The binder, an antibody Fv, covers a mixed surface on a GyrI-like small molecule binding domain-containing protein from Actinomycetes. That surface takes in one face of a helix, the neighbouring strands and several loops, with hydrophobic side chains lying close to charged ones.

Target sequence: MRVRDLPALEQAATIVHRGSMDGVLPTAQTLARWIDTHGYRAVGYPREINLECPDDRDDWVTELQAPVIRAT

Starting design: VH: EVQLVESGGGLVQPGGSLRLSCAASGFTISDYAIHWVRQAPGKGLEWVASIRLSKRSTSYADSVKGRFTISADTSKNTAYLQMNSLRAEDTAVYYCARGRDSDSSGTILYAFAYWGQGTLVTVSS VL: DIQMTQSPSSLSASVGDRVTITCRASQSDRFGDLAWYQQKPGKAPKLLIYSASSLQSGVPSRFSGSRSGTDFTLTISSLQPEDFATYYCQQEGWGGFSTFGQGTKVELK

The two are predicted to dock like this:
Amino acid sequence: MRVRDLPALEQAATIVHRGSMDGVLPTAQTLARWIDTHGYRAVGYPREINLECPDDRDDWVTELQAPVIRAT
Amino acid sequence: EVQLVESGGGLVQPGGSLRLSCAASGFTISDYAIHWVRQAPGKGLEWVASIRLSKRSTSYADSVKGRFTISADTSKNTAYLQMNSLRAEDTAVYYCARGRDSDSSGTILYAFAYWGQGTLVTVSS
Amino acid sequence: DIQMTQSPSSLSASVGDRVTITCRASQSDRFGDLAWYQQKPGKAPKLLIYSASSLQSGVPSRFSGSRSGTDFTLTISSLQPEDFATYYCQQEGWGGFSTFGQGTKVELK
């Protein structure tokens, strides 16, 4: 048996993208600008979370998650 | 041992079609992103397409969108690139590659850790 | 699309030299991260660095990567004869999109 320290919880800046992922670039740019203008810096591994994936890809809903820390 | 083996390359006329295969072993393709990357003779690398089966997602470079289709057959552990309306500028060695990490966590860090040997496609009159 | 511009396009160096290659993204978007690859003539590329600065397993520790804003750097601290190759940066974006830099050829003097 071992005792281990758990990692600290991450903070993430998030945005919901509605529509096909082919059109994700403007959504991603909005997220990046928000991070930069609010005193954060993106770190670590971004994630895409599928919130809704119906047959028509134009109806998809995807959350983009960018882990952040305060910029110094 | 992770292996990727491309096949299906050859000589084809402009406007023709060709289907490339990427046979995978040592892992299950539904757990990882699979990519096609091409390299024209004497030129650099160009990403072509990716499939993420766990996310029901496909993505394409603008240069091939509407002409190429990436797909997979999980029962054969094989990915495919269907190439239609081929042009001279599609002449290249085509590699398939696998992402470094499983995509089941939602992470988009897929750095291409494993590559096949490549298959040559020549589009010429 | 995000464009990746590598600099220089080629360089010549001696064994033991410190070599630096730079890759600049056209925009400061937060996507997946940047990877570096080595390719020798007639071979498939080999992953060196992922996530801008993490060393891939089996890659010698003389290779390192760093990031400052949209500028990414690959450094070879002491060039070896086997490091003659072409090097590519690659950024992965949201939605599974990807872009390679145009490449940097490293030649031994």
């Amino acid at each position: 048996m071992r005792v281990r320290d758990l990692p600290a919880l991450e903070q993430a800046a998030t945005i919901v993208h509605r529509g096909s992922m082919d059109g994700v670039l403007p959504t991603a740019q909005t997220l990046a600008r928000w991070i930069d203008t609010h005193g954060y810096r993106a770190v670590g591994y971004p994630r895409e979370i599928n919130l809704e994936c119906p047959d028509d890809r134009d109806d998809w809903v995807t959350e983009l998650q960018a882990p952040v820390i305060r910029a110094t | 041992e992770v292996q990727l083996v491309e096949s299906g390359g050859g000589l084809v006329q402009p406007g023709g079609s060709l289907r490339l295969s990427c046979a995978a072993s040592g892992f299950t393709i539904s757990d990882y992103a699979i990519h096609w990357v091409r390299q024209a003779p004497g030129k650099g690398l160009e990403w072509v397409a990716s499939i993420r089966l766990s996310k029901r997602s496909t993505s394409y470079a603008d240069s091939v969108k509407g002409r190429f289709t990436i797909s997979a057959d999980t029962s054969k552990n094989t990915a495919y690139l269907q190439m239609n309306s081929l042009r001279a500028e599609d002449t290249a060695v085509y590699y398939c590659a696998r992402g470094r990490d499983s995509d089941s966590s939602g992470t988009i860090l897929y750095a291409f850790a494993y590559w096949g040997q490549g298959t040559l496609v020549t589009v010429s009159s | 699309d995000i464009q990746m511009t590598q600099s220089p396009s080629s360089l010549s160096a001696s064994v033991g030299d410190r070599v630096t290659i730079t890759c600049r993204a056209s925009q400061s978007d937060r996507f997946g991260d940047l990877a570096w690859y080595q390719q020798k003539p007639g071979k498939a590329p080999k992953l060196l660095i992922y996530s801008a600065s993490s060393l891939q397993s089996g890659v010698p520790s003389r290779f390192s990567g760093s990031r400052s804003g949209t500028d990414f750097t690959l450094t070879i601290s002491s060039l070896q004869p086997e490091d003659f190759a072409t090097y590519y940066c690659q950024q992965e974006g949201w939605g599974g999109f990807s872009t390679f830099g145009q490449g940097t050829k490293v030649e031994l003097k």

Residues are numbered sequentially along each chain, not by an antibody numbering scheme. All structures here are computed, as is every verdict on whether binding improves, weakens or holds; nothing is measured. Each candidate is built from the baseline, the best design so far, and compared with it.

## Heavy-chain 52 with light-chain 28 and 97

What follows from combining heavy-chain Arg52→Tyr with light-chain Ser28→Asp/Phe97→Asn?

Result: The combination is predicted to be severely damaging. No reliable pose emerges. In the baseline, Arg52 in CDR-H2 forms a salt bridge with target Glu48, Phe97 in CDR-L3 rests on target Asp22, and Ser28 in CDR-L1 grazes target Ala32 and Asp36. Losing the bridge, losing a ring or placing an acid near Asp36 could each hurt, and this candidate cannot separate them.

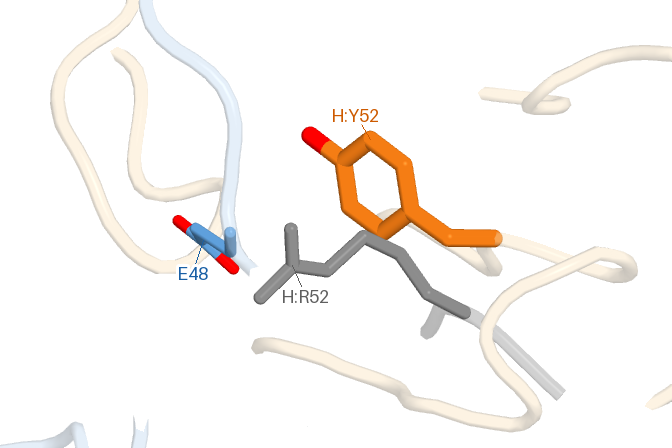
Heavy-chain Arg52→Tyr beside target Glu48, with the old side chain gray, the new one orange and the target's residues blue. Only one of the repeated predictions is pictured each time, with dashes for its possible hydrogen bonds; only those that persist from model to model count as bonds in the text.

## Heavy-chain 109

Does heavy-chain Leu109→Tyr, in CDR-H3, make a difference?

Result: It ranks about level with the baseline and is not kept. Leucine lies against target Tyr45, while tyrosine reaches target Pro46 as well. There is evidently room for a ring, but the wider contact brings no predicted gain.

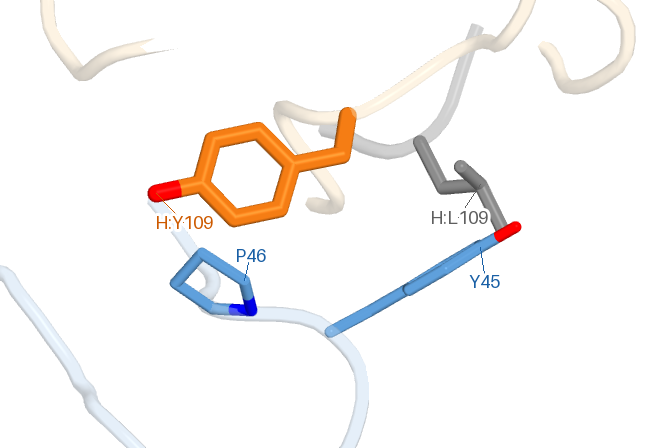
Heavy-chain Leu109→Tyr with target Tyr45 and Pro46.

## Light-chain 51

How does light-chain Ser51→Lys fare in CDR-L2?

Result: It is expected to help, and becomes the baseline. Both residues contact target Tyr45, but lysine's long chain may cover the ring more fully. Elsewhere, heavy-chain Arg56 gains a hydrogen bond to the target Asp55 backbone and leans on target Arg57, while heavy-chain Leu109 leaves Tyr45, so the benefit may not be purely local.

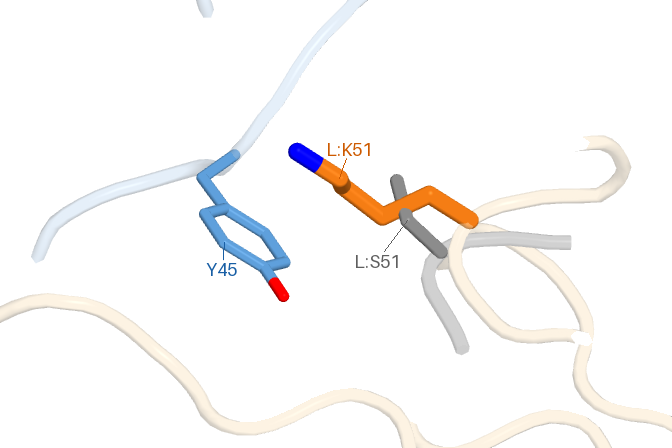
Light-chain Ser51→Lys with target Tyr45.

## Heavy-chain 108

What does heavy-chain Ile108→Met do in CDR-H3?

Result: It is predicted to be tolerated, and the baseline stands. Either residue sits against target Pro46 and Glu48 and shares a backbone hydrogen bond with Pro46. Heavy-chain Leu109 also returns to target Tyr45. Branched and flexible hydrophobic side chains seem to serve equally here.

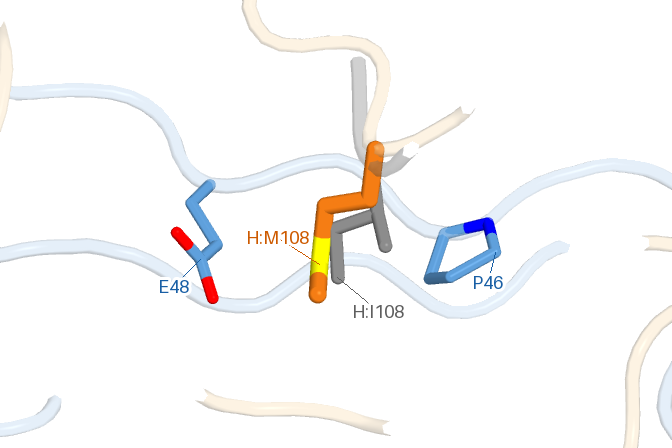
Heavy-chain Ile108→Met with target Pro46 and Glu48.

## Heavy-chain 55 and 108 with light-chain 29

What happens when heavy-chain Lys55→Tyr/Ile108→Asn joins light-chain Asp29→Val?

Result: The candidate ranks far worse. Its placement on the target cannot be predicted with confidence. In the baseline, Lys55 in CDR-H2 contacts target Met21 and Glu48 and hydrogen-bonds to Asn50 and the Glu48 backbone, a reach that a rigid ring may not reproduce. Asparagine also removes Ile108's hydrophobic cover of target Pro46, and valine removes a charge at the edge of the target helix. No single substitution can be blamed.

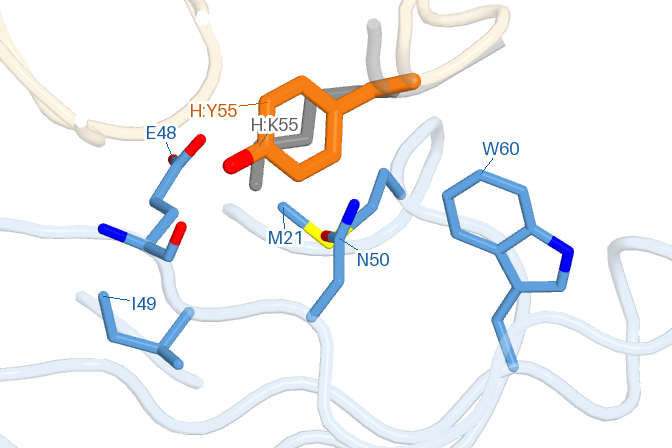
Heavy-chain Lys55→Tyr, laid onto the earlier design's pose, with target Met21, Glu48, Ile49, Asn50 and Trp60.

## Heavy-chain 106

What is the effect of heavy-chain Gly106→His in CDR-H3?

Result: It is computed to be neutral and is left behind. The backbone hydrogen bond with target Glu48 survives, and histidine adds contact with target Ile49. The bond does not require glycine, and the added ring earns nothing evident.

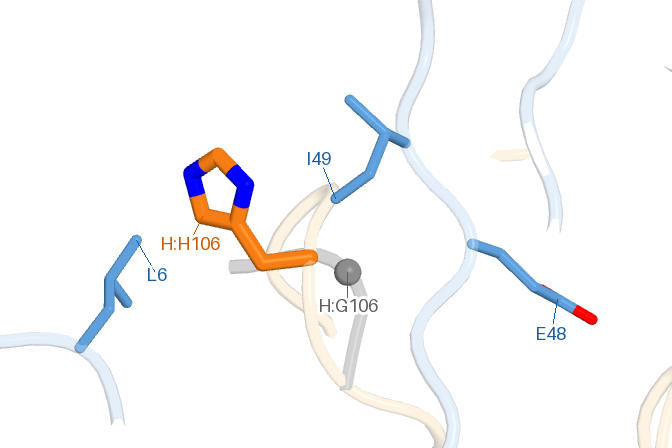
Heavy-chain Gly106→His with target Leu6, Glu48 and Ile49.

## Light-chain 30

How does the interface respond to light-chain Arg30→Ile in CDR-L1?

Result: The ranking hardly moves, so the baseline stays. Arginine lies against target Leu25, whereas isoleucine finds no lasting partner. That contact appears dispensable.

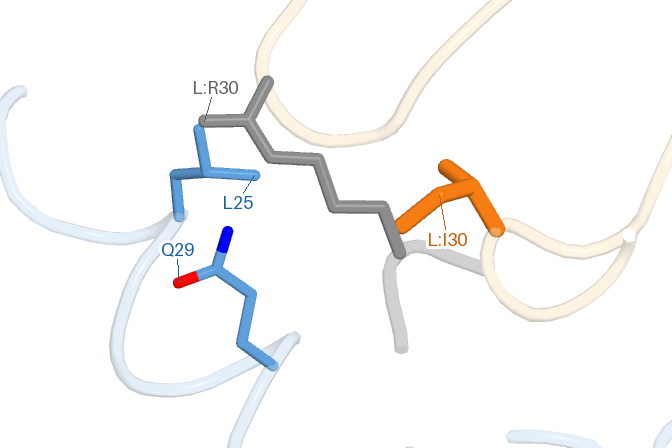
Light-chain Arg30→Ile with target Leu25 and Gln29.

## Heavy-chain 100

Does heavy-chain Arg100→Thr, in CDR-H3, alter the prediction?

Result: It is predicted to be tolerated, without displacing the baseline. Neither residue consistently touches the target. Even so, heavy-chain Gly106 loses its bond to target Glu48, and heavy-chain Ile108 its packing on Pro46 and Glu48. Light-chain Arg67 gains a hydrogen bond to the target Ala42 backbone, which may compensate.

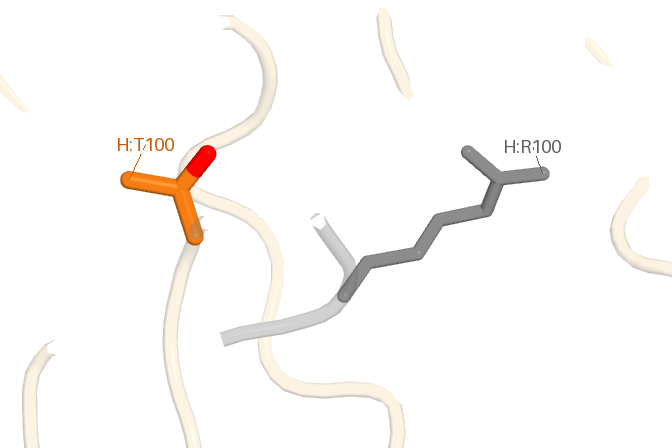
Heavy-chain Arg100→Thr, with the old binder laid onto the new pose and no target residue near enough to draw.

## Light-chain 94

What comes of light-chain Trp94→Phe in CDR-L3?

Result: It is predicted to be advantageous and is carried forward. Tryptophan contacts target Ala28, Pro46, Arg47, Glu48 and Leu64. Phenylalanine gives up Arg47 but keeps the others and adds Leu31, Gln65 and Ala66. The smaller ring probably fits better into this largely hydrophobic patch between helix and strand. Nearby, light-chain Phe31 leaves Pro46, and heavy-chain Leu109 regains target Tyr45.

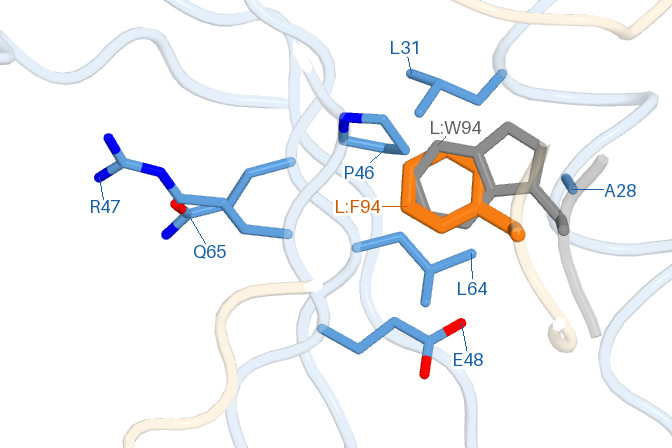
Light-chain Trp94→Phe with target Ala28, Leu31, Pro46, Arg47, Glu48, Leu64 and Gln65.

## Light-chain 94 again

And what does light-chain Phe94→Ser do at the same site?

Result: It is computed to be strongly unfavorable. Serine only brushes target Leu25 and Ala28, and neighbouring light-chain Gly95 loses its backbone hydrogen bond to target Glu48. Light-chain Phe31 returns to target Pro46 without rescuing the candidate. Smaller is therefore not simply better: the patch seems to need a sizeable hydrophobic group, with phenylalanine the best fit of those tried.

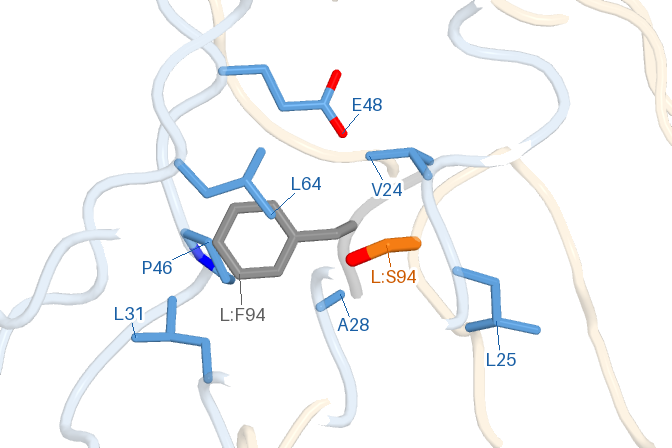
Light-chain Phe94→Ser with target Val24, Leu25, Ala28, Leu31, Pro46, Glu48 and Leu64.

## Heavy-chain 109 and 111 with light-chain 50

How does heavy-chain Leu109→Tyr/Ala111→Pro fare together with light-chain Tyr50→Ile?

Result: The set ranks better, and all three substitutions enter the baseline. Where leucine touched target Tyr45, Tyr109 now lies on target Pro46 and Glu48, with a backbone hydrogen bond to the first and a hydrogen bond to the second. Pro111 settles against Tyr45, which alanine only grazed. Framework position 50 stays marginal to Tyr45. The backbone bond with Glu48 passes from heavy-chain Gly106 to Thr107.

CDR-H3 thus appears to reseat itself, perhaps steered by proline's rigidity. Tyr109 alone was neutral in an earlier baseline, so the credit belongs to the set.

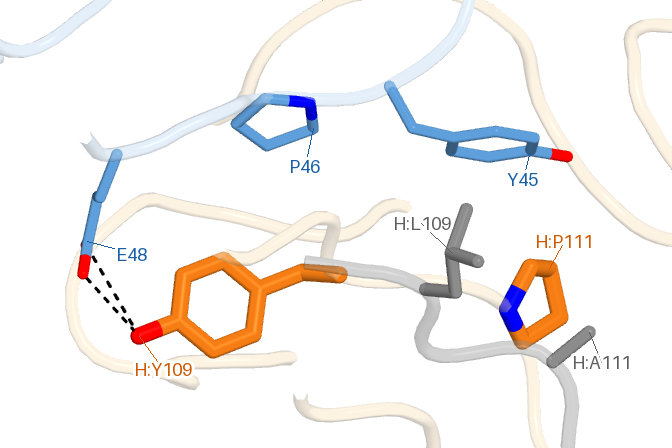
Heavy-chain Leu109→Tyr/Ala111→Pro with target Tyr45, Pro46 and Glu48.

## Light-chain 28

What does light-chain Ser28→Tyr bring to CDR-L1?

Result: It is expected to hurt. Serine skims target Gln29 and Ala32; with tyrosine, the backbone bonds to Gln29 and the whole pose shifts. New contacts include a salt bridge from heavy-chain Lys65 to target Asp22, but heavy-chain Thr107 and Arg56 lose their bonds to target Glu48 and Asp55, respectively. The bulky ring may push the binder into a poorer position.

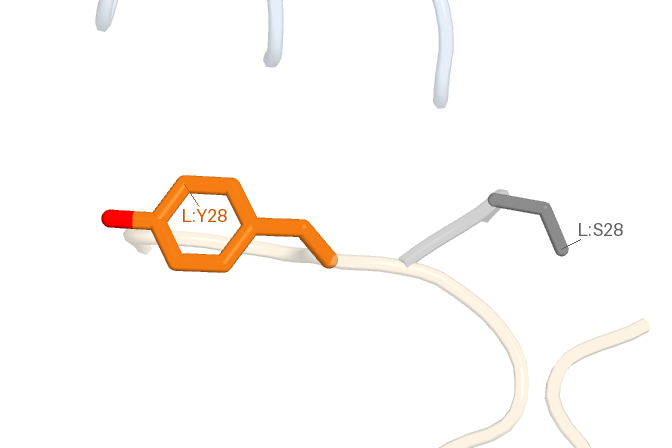
Light-chain Ser28→Tyr, with the old binder laid onto the new pose and no target residue near enough to draw.

## Heavy-chain 107

How is heavy-chain Thr107→Lys received in CDR-H3?

Result: The substitution is computed to be unfavorable. Threonine rests on target Glu48 and pairs with its backbone, while lysine merely approaches Pro46 and Arg47. Heavy-chain Gly106 and Ile108 resume their earlier Glu48 contacts, as heavy-chain Tyr109 leaves Glu48 and Pro111 leaves target Tyr45. A long positive side chain near Arg47 may unsettle the loop.

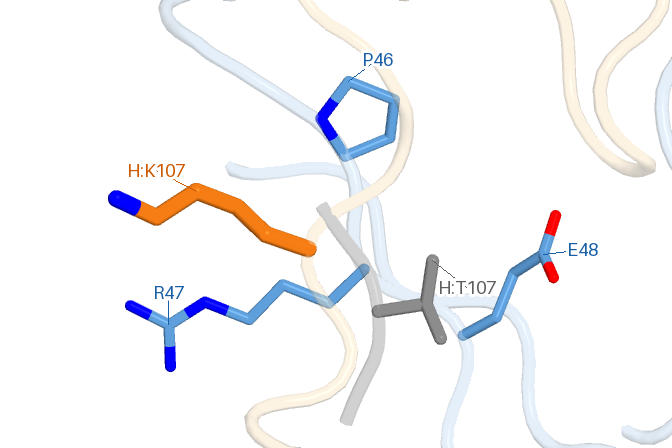
Heavy-chain Thr107→Lys with target Pro46, Arg47 and Glu48.

## Heavy-chain 56, 107 and 108

Where does heavy-chain Arg56→Leu/Thr107→Ile/Ile108→Phe leave the design?

Result: It ranks much the same, and is not adopted. Leu56 in CDR-H2 drops arginine's bond to target Asp55 but keeps the backbone bond to Arg57 and the packing on Arg57 and Trp60. Positions 107 and 108 disengage from target Glu48 and Arg47, and heavy-chain Tyr109 also leaves Glu48. New hydrogen bonds from heavy-chain Ser57 and Arg100 to the backbones of target Met21 and Pro46 may offset this. Losing these Glu48 contacts is not always costly.

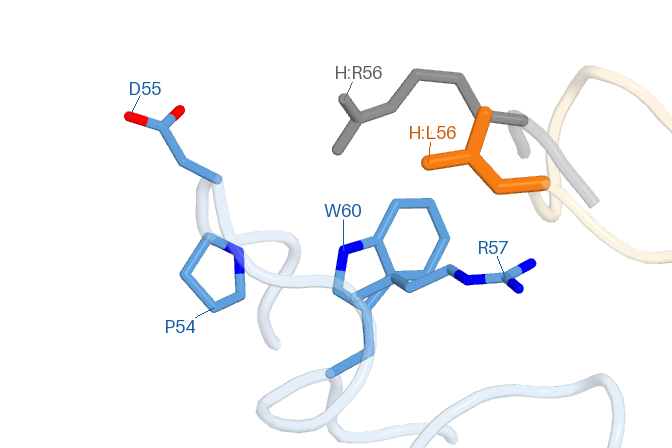
Heavy-chain Arg56→Leu with target Pro54, Asp55, Arg57 and Trp60.

## Light-chain 29

What about light-chain Asp29→Glu, in CDR-L1?

Result: It is predicted to be damaging. Aspartate sits against target Gln29, but glutamate makes only glancing contact with Leu25, Ala28 and Ala32, and light-chain Phe31 loses target Ala28. Since the charge is unchanged, the extra length probably spoils the loop's fit against the helix.

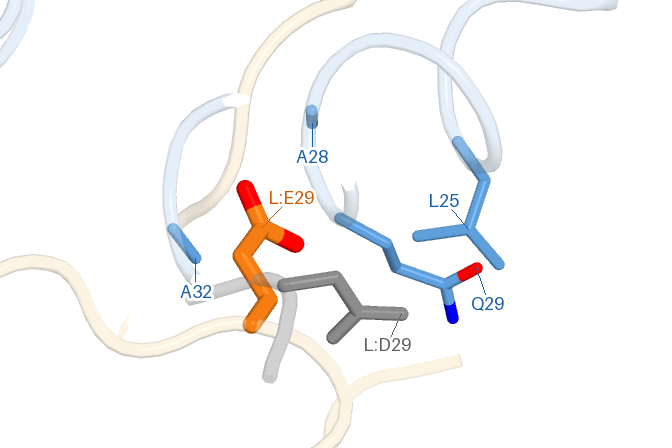
Light-chain Asp29→Glu with target Leu25, Ala28, Gln29 and Ala32.

## Light-chain 93

What follows from light-chain Gly93→Thr in CDR-L3?

Result: This candidate ranks worse. Glycine is just within reach of target Pro46, and threonine of Leu25 and Ala28. Light-chain Phe94 adds target Val24, while heavy-chain Arg56 loses its bond to target Asp55. These changes explain little; the loop may need glycine's flexibility beside Phe94.

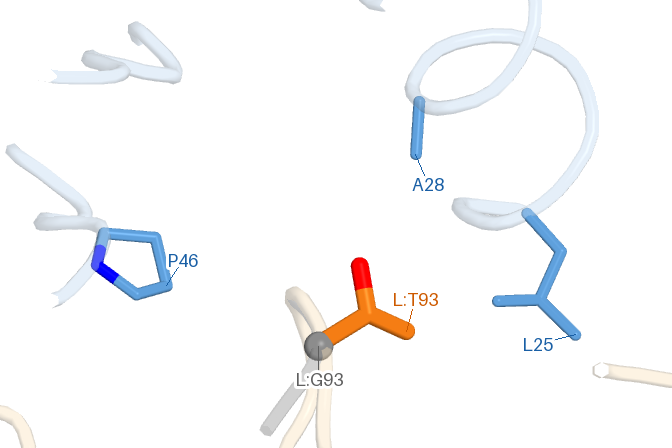
Light-chain Gly93→Thr with target Leu25, Ala28 and Pro46.

## Light-chain 33

How does light-chain Asp33→Leu perform in CDR-L1?

Result: It is expected to hurt. Asp33 lies on target Val43 and Gly44 and hydrogen-bonds to the Gly44 backbone through both its main chain and its side chain. Leucine moves over to Tyr45 and Pro46 and makes neither bond, while heavy-chain Thr107 and Tyr109 lose their bonds to target Glu48. This exposed stretch of backbone seems to prefer a polar partner.

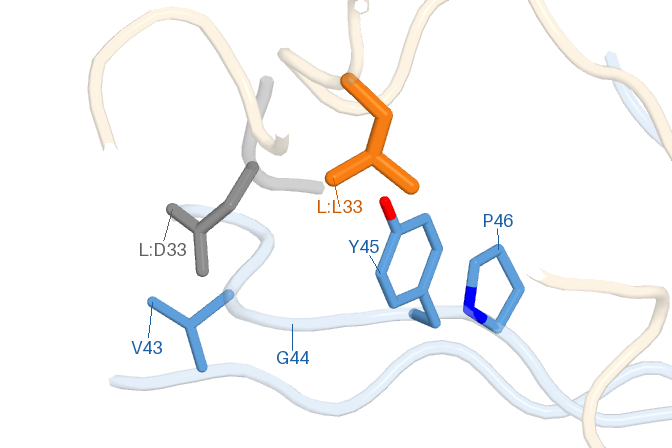
Light-chain Asp33→Leu with target Val43, Gly44, Tyr45 and Pro46.

## Heavy-chain 111

What is the effect of heavy-chain Pro111→Arg in CDR-H3?

Result: It is computed to be unfavorable. Proline lies against target Tyr45, whereas arginine keeps no stable contact. Heavy-chain Tyr109 and Tyr110 take over at Tyr45, and heavy-chain Thr107 and Tyr109 lose their bonds to target Glu48. Proline may help shape the loop, though arginine's bulk and charge could also be responsible.

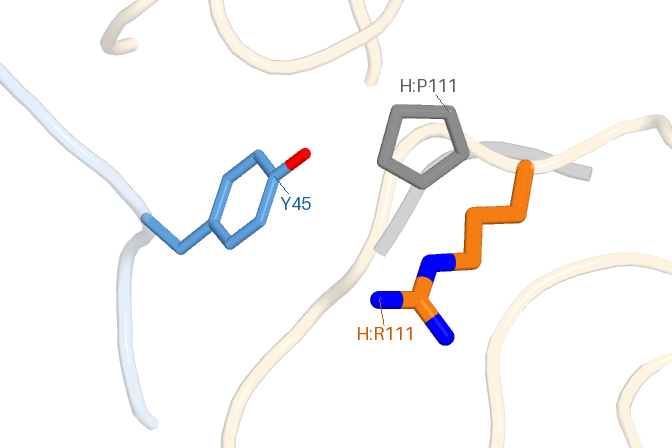
Heavy-chain Pro111→Arg with target Tyr45.

## What this target wants

The best design carries heavy-chain Leu109→Tyr/Ala111→Pro and light-chain Tyr50→Ile/Ser51→Lys/Trp94→Phe. It ranks far better than the start, and its predicted interface is of moderate confidence.

Final design: VH: EVQLVESGGGLVQPGGSLRLSCAASGFTISDYAIHWVRQAPGKGLEWVASIRLSKRSTSYADSVKGRFTISADTSKNTAYLQMNSLRAEDTAVYYCARGRDSDSSGTIYYPFAYWGQGTLVTVSS VL: DIQMTQSPSSLSASVGDRVTITCRASQSDRFGDLAWYQQKPGKAPKLLIIKASSLQSGVPSRFSGSRSGTDFTLTISSLQPEDFATYYCQQEGFGGFSTFGQGTKVELK

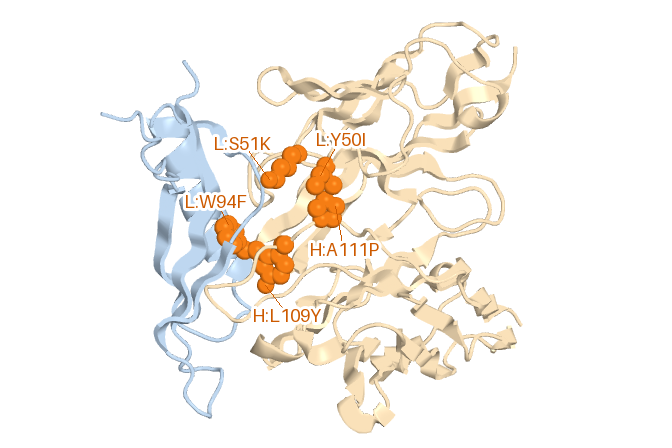
The whole final complex, with the target pale blue, the binder pale orange and the side chains that differ from the start as orange spheres.

The predictions most clearly favor a well-fitted hydrophobic ring at light-chain 94, against target Ala28, Leu31, Pro46, Leu64 and Ala66. Phenylalanine outranks tryptophan there, and serine is far behind. Light-chain Phe31 covers the adjoining Ala32, Ile35 and Ala42.

Along target Gly44 to Glu48, they favor packing combined with hydrogen bonds. Light-chain Asp33 supplies a short polar partner for Gly44, light-chain Lys51 and heavy-chain Pro111 lie on Tyr45, and heavy-chain Thr107 and Tyr109 engage Glu48, with Tyr109 also covering Pro46. Beyond them, heavy-chain Lys55 bonds to target Asn50 and Arg56 rests on Trp60, although neither was tested alone.

The models disfavor added bulk at light-chain 28, 29 and 93, leucine at light-chain 33, and long positive side chains at heavy-chain 107 and 111. Heavy-chain 100, 106 and 108 and light-chain 30 accept the single substitutions tried without benefit. Overall, the predictions favor a close fit in the hydrophobic patch and along the target's backbone over simply adding contacts.